The target is the CRP-like protein Clp.

Target sequence: MLITKSGYMSTPSSNCGDCELCTKMVDNRRVRIQSEEIKAIENIIDSHIMIEKNQTVFKAGATFQHLYTVHSGMFKSVYLTQQGDERIVDIFIPGQVMGFDGIHEGKYKTTVKAVSSGSYCVIPFYPLQELAMKHRDIQNRVMKMMSEKIIQFEIVHSEYNAKQKLVSFVKDVSDLYYSRGFSASQFPFQVSQRDLANYLGLAEETLSRTFTKLKKNNILALADQQITIIDMPRFLQILE

Starting nanobody sequence: EVQLVESGGGLVQAGGSLRLSCVASGIWFHYREIAWYRQPPGNERDWVATISQDMPYYADSVKGRFTVSRDNAKNTLYLQMNSLEPEDTATYYCWDNGSKIWGQGTLVTVSS

Structure prediction before any mutation:
Amino acid sequence: MLITKSGYMSTPSSNCGDCELCTKMVDNRRVRIQSEEIKAIENIIDSHIMIEKNQTVFKAGATFQHLYTVHSGMFKSVYLTQQGDERIVDIFIPGQVMGFDGIHEGKYKTTVKAVSSGSYCVIPFYPLQELAMKHRDIQNRVMKMMSEKIIQFEIVHSEYNAKQKLVSFVKDVSDLYYSRGFSASQFPFQVSQRDLANYLGLAEETLSRTFTKLKKNNILALADQQITIIDMPRFLQILE
Amino acid sequence: EVQLVESGGGLVQAGGSLRLSCVASGIWFHYREIAWYRQPPGNERDWVATISQDMPYYADSVKGRFTVSRDNAKNTLYLQMNSLEPEDTATYYCWDNGSKIWGQGTLVTVSS
């Protein structure tokens, strides 16, 4: 079963063209690239898979063969400590690509699980790599996505305090939804405070107090798995 | 290019009402979020109201007196201000959350 803009559809690969591989930024908006190279990417997309909360996309140690794009819902990348606790190393939203951690050694380093009901598309890596060898803009797009991941990880290790880490993460999600033609100030936010605190390297209680303070000051609200940025200028000022 | 133009400001007696308009150009989205701010003389800009999709949010100081609304066909955000007080005297600005652009403002003066 496939999910499209207007509902369900039976075509396995045609609904996966809105990912970061098949779009570009024009005036802060993602638009579909209308080139033969991008049509070739759409043709190698293998399938569109529905997934439920807590189900696994791929496991650490599995042989690397695919990248995956989020079509709907949220996903998390985790590894288990020796004590069996999850350490959250990435969170993915619609349009983002998962599985880059498998390229280096040919095996996935983390396990990726759905945070919510959702769907993803499967991209066979070696056919994509062959296309990238023939087409410079495909190669450049893959490199840009990896570069963006490096920058994203810098926030977790930054000098930012707890409020700044939360706001930086929420701003990144806001910017991604806005670039796809959706609201910049109101969007789905299905990750739990426990998982988000884990990802940001914060105590859960610290993150909870941070959300409460921002809500009390009419800057940010979280309700029904949705964030609302109430006072966008003051929200942005927190990062200055 | 996004452009925001406020209008409807003026002089009004305490207890009176006034309706501000913010006309947006360069925006086609029905769900675009535009907010009202105000800057009292000699003070910083203060948040007044935001409409996000169809959900309004208000500062405590204006709750129950001000109503924000929009007409998507006209790309216009409205601020209905009732029971005005001298403390509401300010230049009122609109702000577009997406483009992060301010309007030029419209002056509201509430006399005693």

All structures here are computer models, and every effect on binding is predicted from them rather than measured.

The first mutant carries Y57Q in the nanobody's CDR2 (residues are numbered sequentially along each chain), and the result is a predicted loss. The edit trades a broad aromatic ring for a flexible polar amide. Neither the starting design nor the mutant settles into a reliable position on Clp, so contacts cannot explain the difference. The starting design remains the reference, meaning the best design so far and the one that receives the next edit.

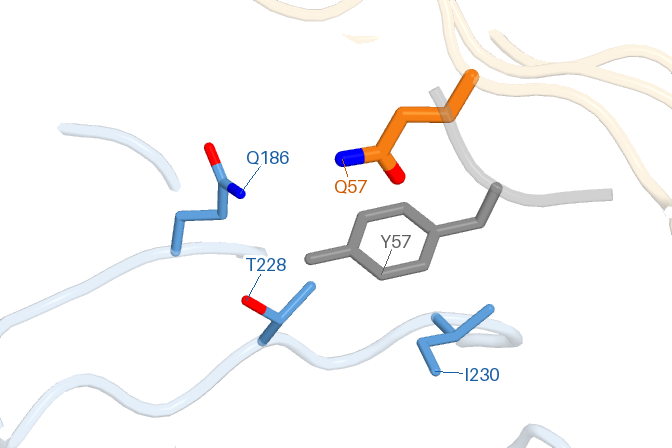
Y57Q, with the old side chain in gray, the new one in orange and Clp residues Q186, T228 and I230 in blue. Here and below, any dashes link polar atoms that lie close in one sampled model; a bond that most other predictions lack is treated as absent in the text.

G98L, in CDR3, gives a predicted loss as well. Leucine adds a bulky hydrophobic side chain where glycine has none, and it restricts how the backbone can bend. Either could matter, but the binding mode is uncertain both before and after the edit. G98 stays.

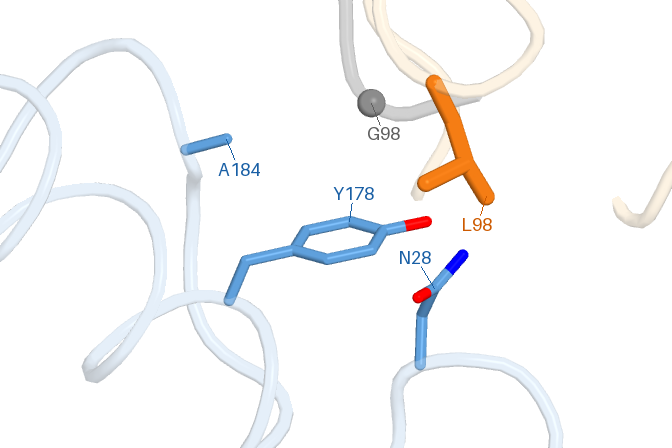
G98L, shown with Clp residues N28, Y178 and A184.

Back in CDR2, Y57S leaves predicted binding about where it was. Again there is no trustworthy placement to inspect. Serine removes the ring just as glutamine does, which suggests that the missing ring alone does not account for the Y57Q result. The reference keeps its tyrosine.

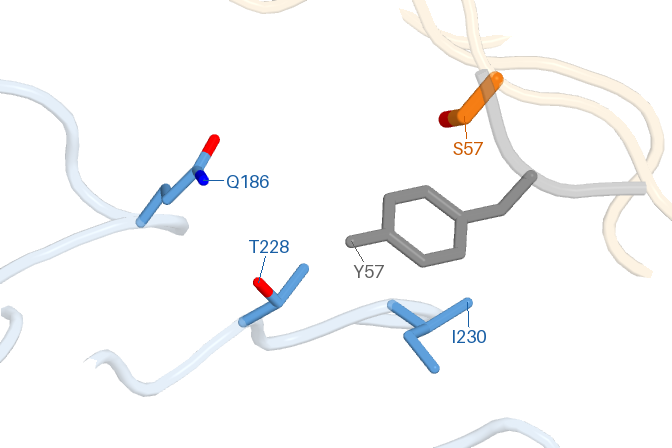
Y57S, shown with Clp residues Q186, T228 and I230.

The CDR3 edit K100Y brings a predicted gain. With lysine here the nanobody has no well-defined position, whereas the mutant docks with Y100 resting against Clp's L236. An uncharged aromatic ring plausibly suits that leucine better than a flexible chain ending in a positive charge, since it offers a broad surface that is easier to bury. This mutant becomes the reference.

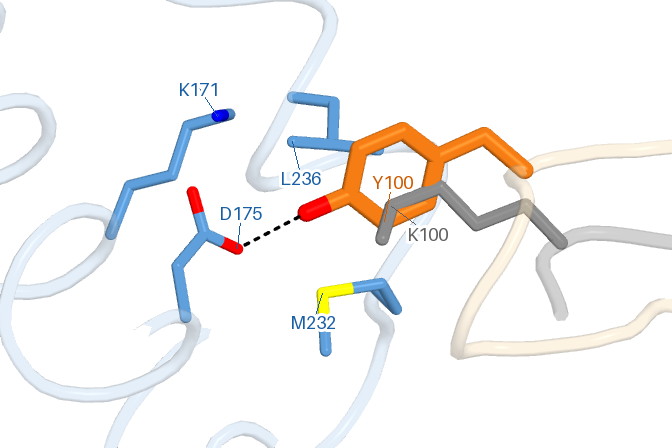
K100Y, shown with Clp residues K171, D175, M232 and L236.

Two residues away in the same loop, G98P produces a large predicted loss. In the reference, G98 only grazes Clp's N28 and Y178, yet with proline the nanobody no longer finds a dependable position. So little direct contact is at stake that the likelier cause is backbone shape: proline's ring forbids many of the angles open to glycine and may distort CDR3. The edit is dropped.

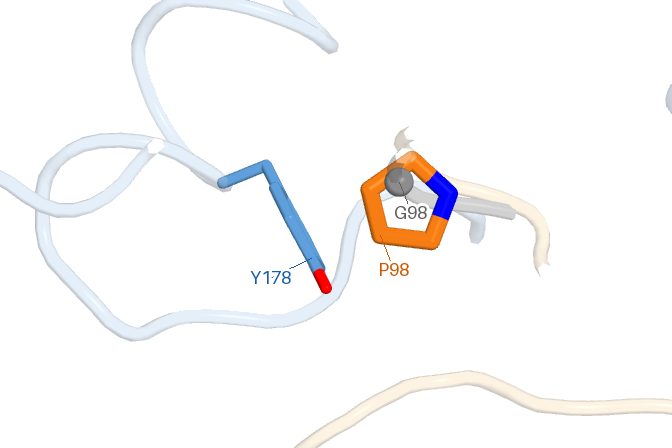
G98P, with the mutant laid onto the earlier design's pose and Clp's Y178 drawn.

With S52I, in CDR2, comes a large predicted gain. The serine makes only glancing contact with Clp's S183, while the isoleucine sits against S185 and T228. The nanobody also shifts on the target. Its Y57 gives up a hydrogen bond to Clp's S185 and leans on I230, and its N97 picks up a hydrogen bond to S185.

Although serine and threonine are polar, they have carbon surfaces that a branched hydrophobic side chain can cover. The benefit probably reflects both that local fit and the rearranged contacts around it. The reference is now S52I/K100Y.

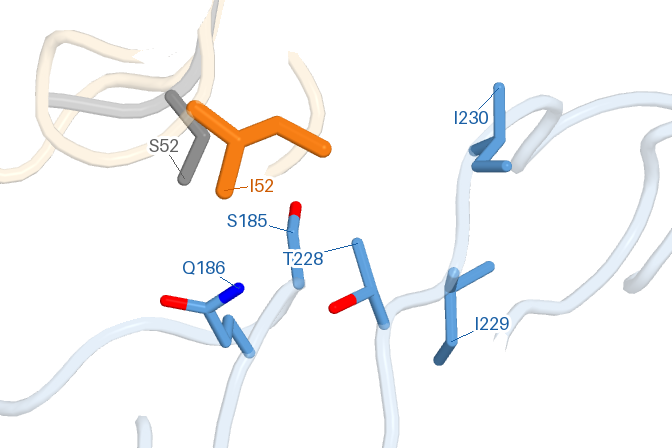
S52I, with the old binder laid onto the new pose beside Clp residues S185, Q186, T228, I229 and I230.

G98D, in CDR3, makes no appreciable difference to the prediction. The aspartate lies against Clp's Y178, which glycine only brushes. The extra contact may be offset by the cost of placing a charge beside an aromatic ring, or of stiffening the loop. The reference keeps G98.

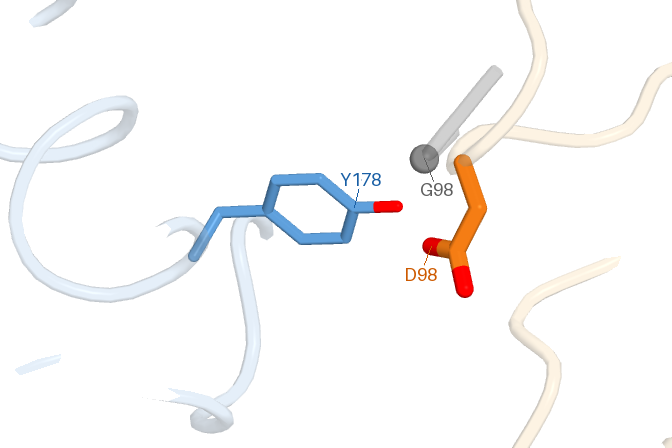
G98D, shown with Clp's Y178.

Predicted binding holds steady with the CDR2 edit M55E. Neither methionine nor glutamate keeps up any contact with Clp, which is probably why a switch from hydrophobic to negatively charged matters so little. The edit is not carried forward.

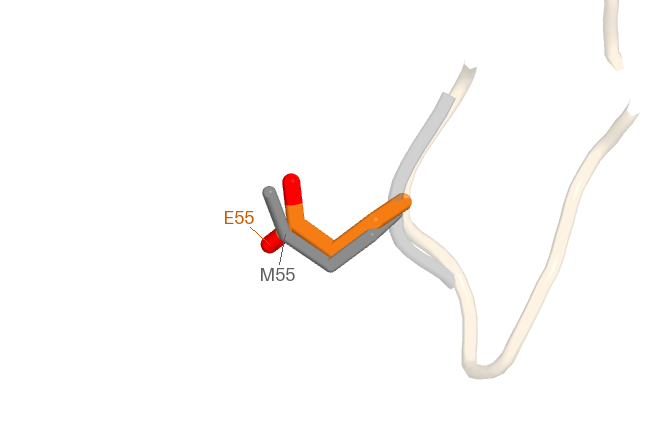
M55E, with no Clp residue close enough to be drawn.

I52Y, also in CDR2, leads to a large predicted loss. The tyrosine finds partners of its own, hydrogen bonding to the backbone of Clp's G181 and S183 and pressing against F182 and S183. But these replace isoleucine's contacts with S185 and T228, and the nanobody moves. Its framework residue Y37 loses both its hydrogen bond and its packing with Clp's D231, and its Y57 comes away from Clp's I230.

The long ring seems unable to fit where isoleucine does, so attractive local contacts come at the expense of the wider interface. I52 stays.

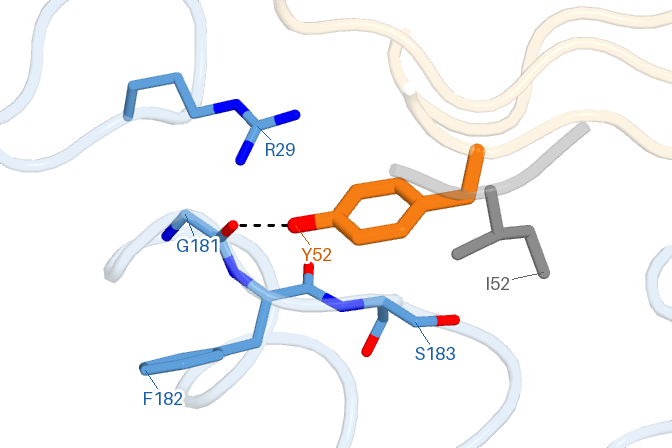
I52Y, with the old binder laid onto the new pose beside Clp residues R29, G181, F182 and S183.

In CDR1, Y31L is predicted to be neutral. The tyrosine hydrogen bonds to the backbone of Clp's G181, while the leucine has no lasting contact with the target. The mutant also brings the nanobody's R32 near Clp's R29, a pairing of positive charges. Both changes look unfavorable, so the contacts do not readily explain the even result. The reference is unchanged.

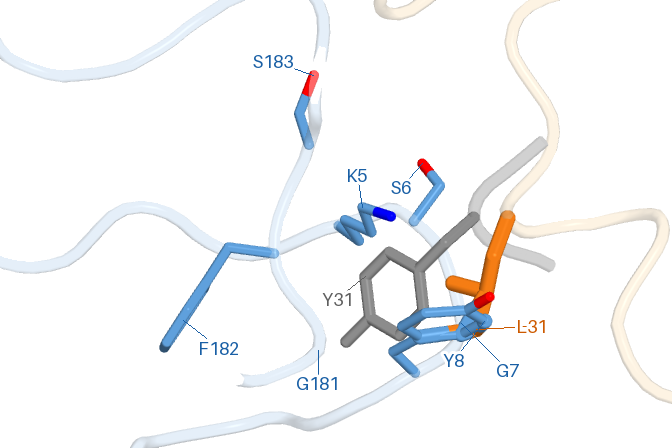
Y31L, shown with Clp residues K5 to Y8 and G181 to S183.

W28L, another CDR1 edit, yields neither a predicted gain nor a loss. Tryptophan lies against Clp's R29, and the smaller leucine lets that contact go. Aromatic rings often pair well with arginine, but this particular pairing appears to contribute little. W28 is retained.

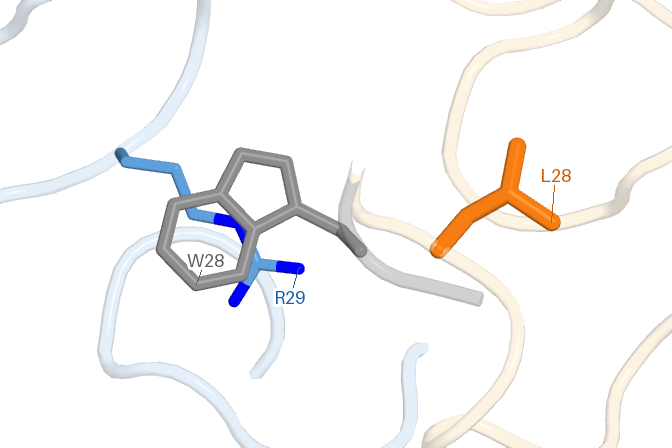
W28L, shown with Clp's R29.

The mutant with Y31F in CDR1 comes out level with the reference in predicted binding. Removing the hydroxyl group removes the hydrogen bond to the backbone of Clp's G181, and the remaining ring just skims M9 and G181. Together with Y31L, this suggests that neither the bond nor the ring is essential. Y31 stays in place.

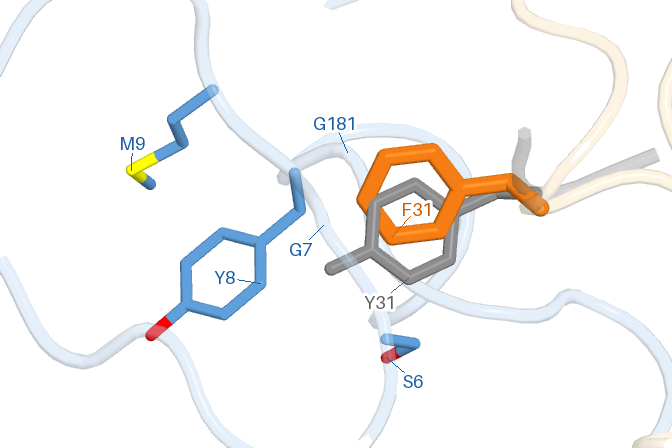
Y31F, with the old binder laid onto the new pose beside Clp residues S6 to M9 and G181.

N97Q, in CDR3, delivers a predicted gain. Asparagine already hydrogen bonds to Clp's S185 and rests against M232. Glutamine keeps those interactions and adds hydrogen bonds to the backbone of I229 and M232. It carries the same amide on a chain one carbon longer, and that reach probably lets it satisfy backbone groups that asparagine misses. The reference becomes S52I/N97Q/K100Y.

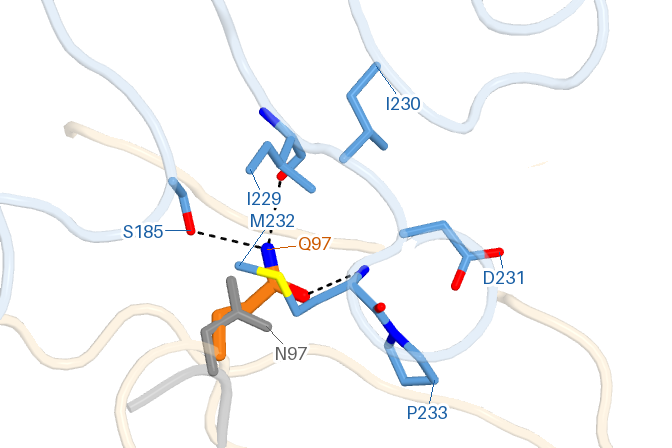
N97Q, shown with Clp residues S185 and I229 to P233.

G98D, now made next to Q97 in CDR3, results in a predicted loss. Glycine lightly touches Clp's Y178 and A184, and aspartate again settles against Y178, but this time the nanobody shifts. Its Y31 leaves Clp's S183, its E33 loses a hydrogen bond to S185, and its Y100 loses the hydrogen bond it makes to D175 in the reference. The nanobody's R32 also approaches the like-charged R29 of Clp.

An edit that is neutral in one background can therefore be costly in another. Perhaps a loop anchored by Q97 has less freedom to absorb a new side chain next door. G98 is kept.

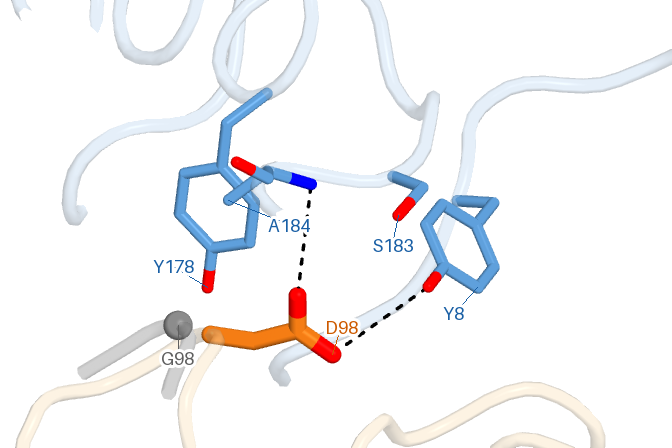
G98D, shown with Clp residues Y8, Y178, S183 and A184.

Applied to this reference, the CDR2 edit M55E again leaves the prediction essentially unchanged. Neither side chain engages Clp in any sustained way, and the methionine stays.

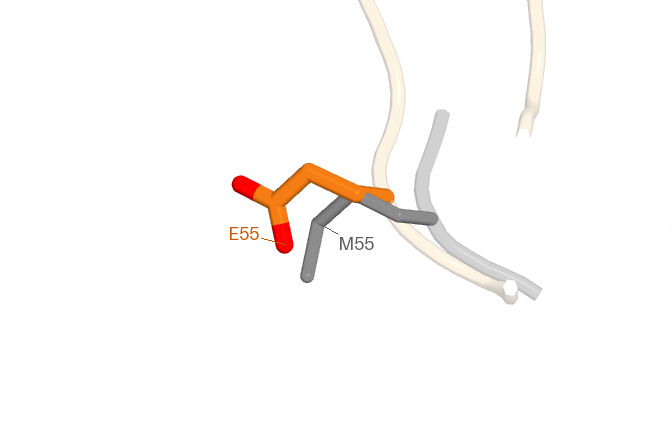
M55E in close-up, with no Clp residue near enough to appear.

The best design overall is S52I/N97Q/K100Y, a large predicted gain over the start, with an interface modelled at moderate confidence.

Final sequence: EVQLVESGGGLVQAGGSLRLSCVASGIWFHYREIAWYRQPPGNERDWVATIIQDMPYYADSVKGRFTVSRDNAKNTLYLQMNSLEPEDTATYYCWDQGSYIWGQGTLVTVSS

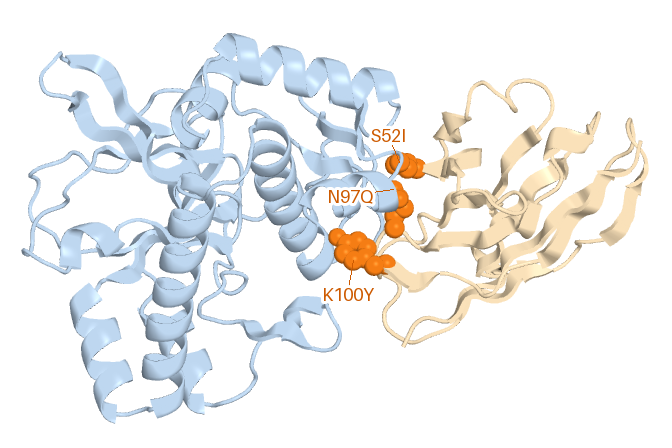
The whole final complex, with Clp in pale blue, the nanobody in pale orange and the side chains of S52I/N97Q/K100Y as orange spheres.

The predictions favor a binder that covers Clp's loop around S183 and S185 together with the stretch from T228 to L236. At nanobody position 52 they prefer a medium-sized, branched hydrophobic side chain, with isoleucine fitting against Clp's S185, Q186 and T228. At 97 they prefer an amide long enough to link S185 with the backbone of I229 and M232. At 100 they favor tyrosine, which covers Clp's M232 and L236 while hydrogen bonding to D175.

Several unedited residues complete the modelled interface, though their individual worth is untested. The nanobody's E33 hydrogen bonds to Clp's S183 and S185, its Y37 to D231 and its T50 to the backbone of I230. Its W47, W95 and W102 lay aromatic surfaces along Clp's I230 to P233. The retained Y57 adds packing against Clp's T228 and I230.

Nanobody positions 28, 31 and 55 tolerate the edits tried but gain nothing from them. The predictions disfavor a ring as large as tyrosine at 52 and, at least in the starting design, glutamine at 57. At 98 they favor keeping glycine, since no replacement tried improves on it and proline is especially costly. More generally, they weigh against new local contacts that pull the nanobody away from its existing partners on Clp, such as S185, I230 and D231.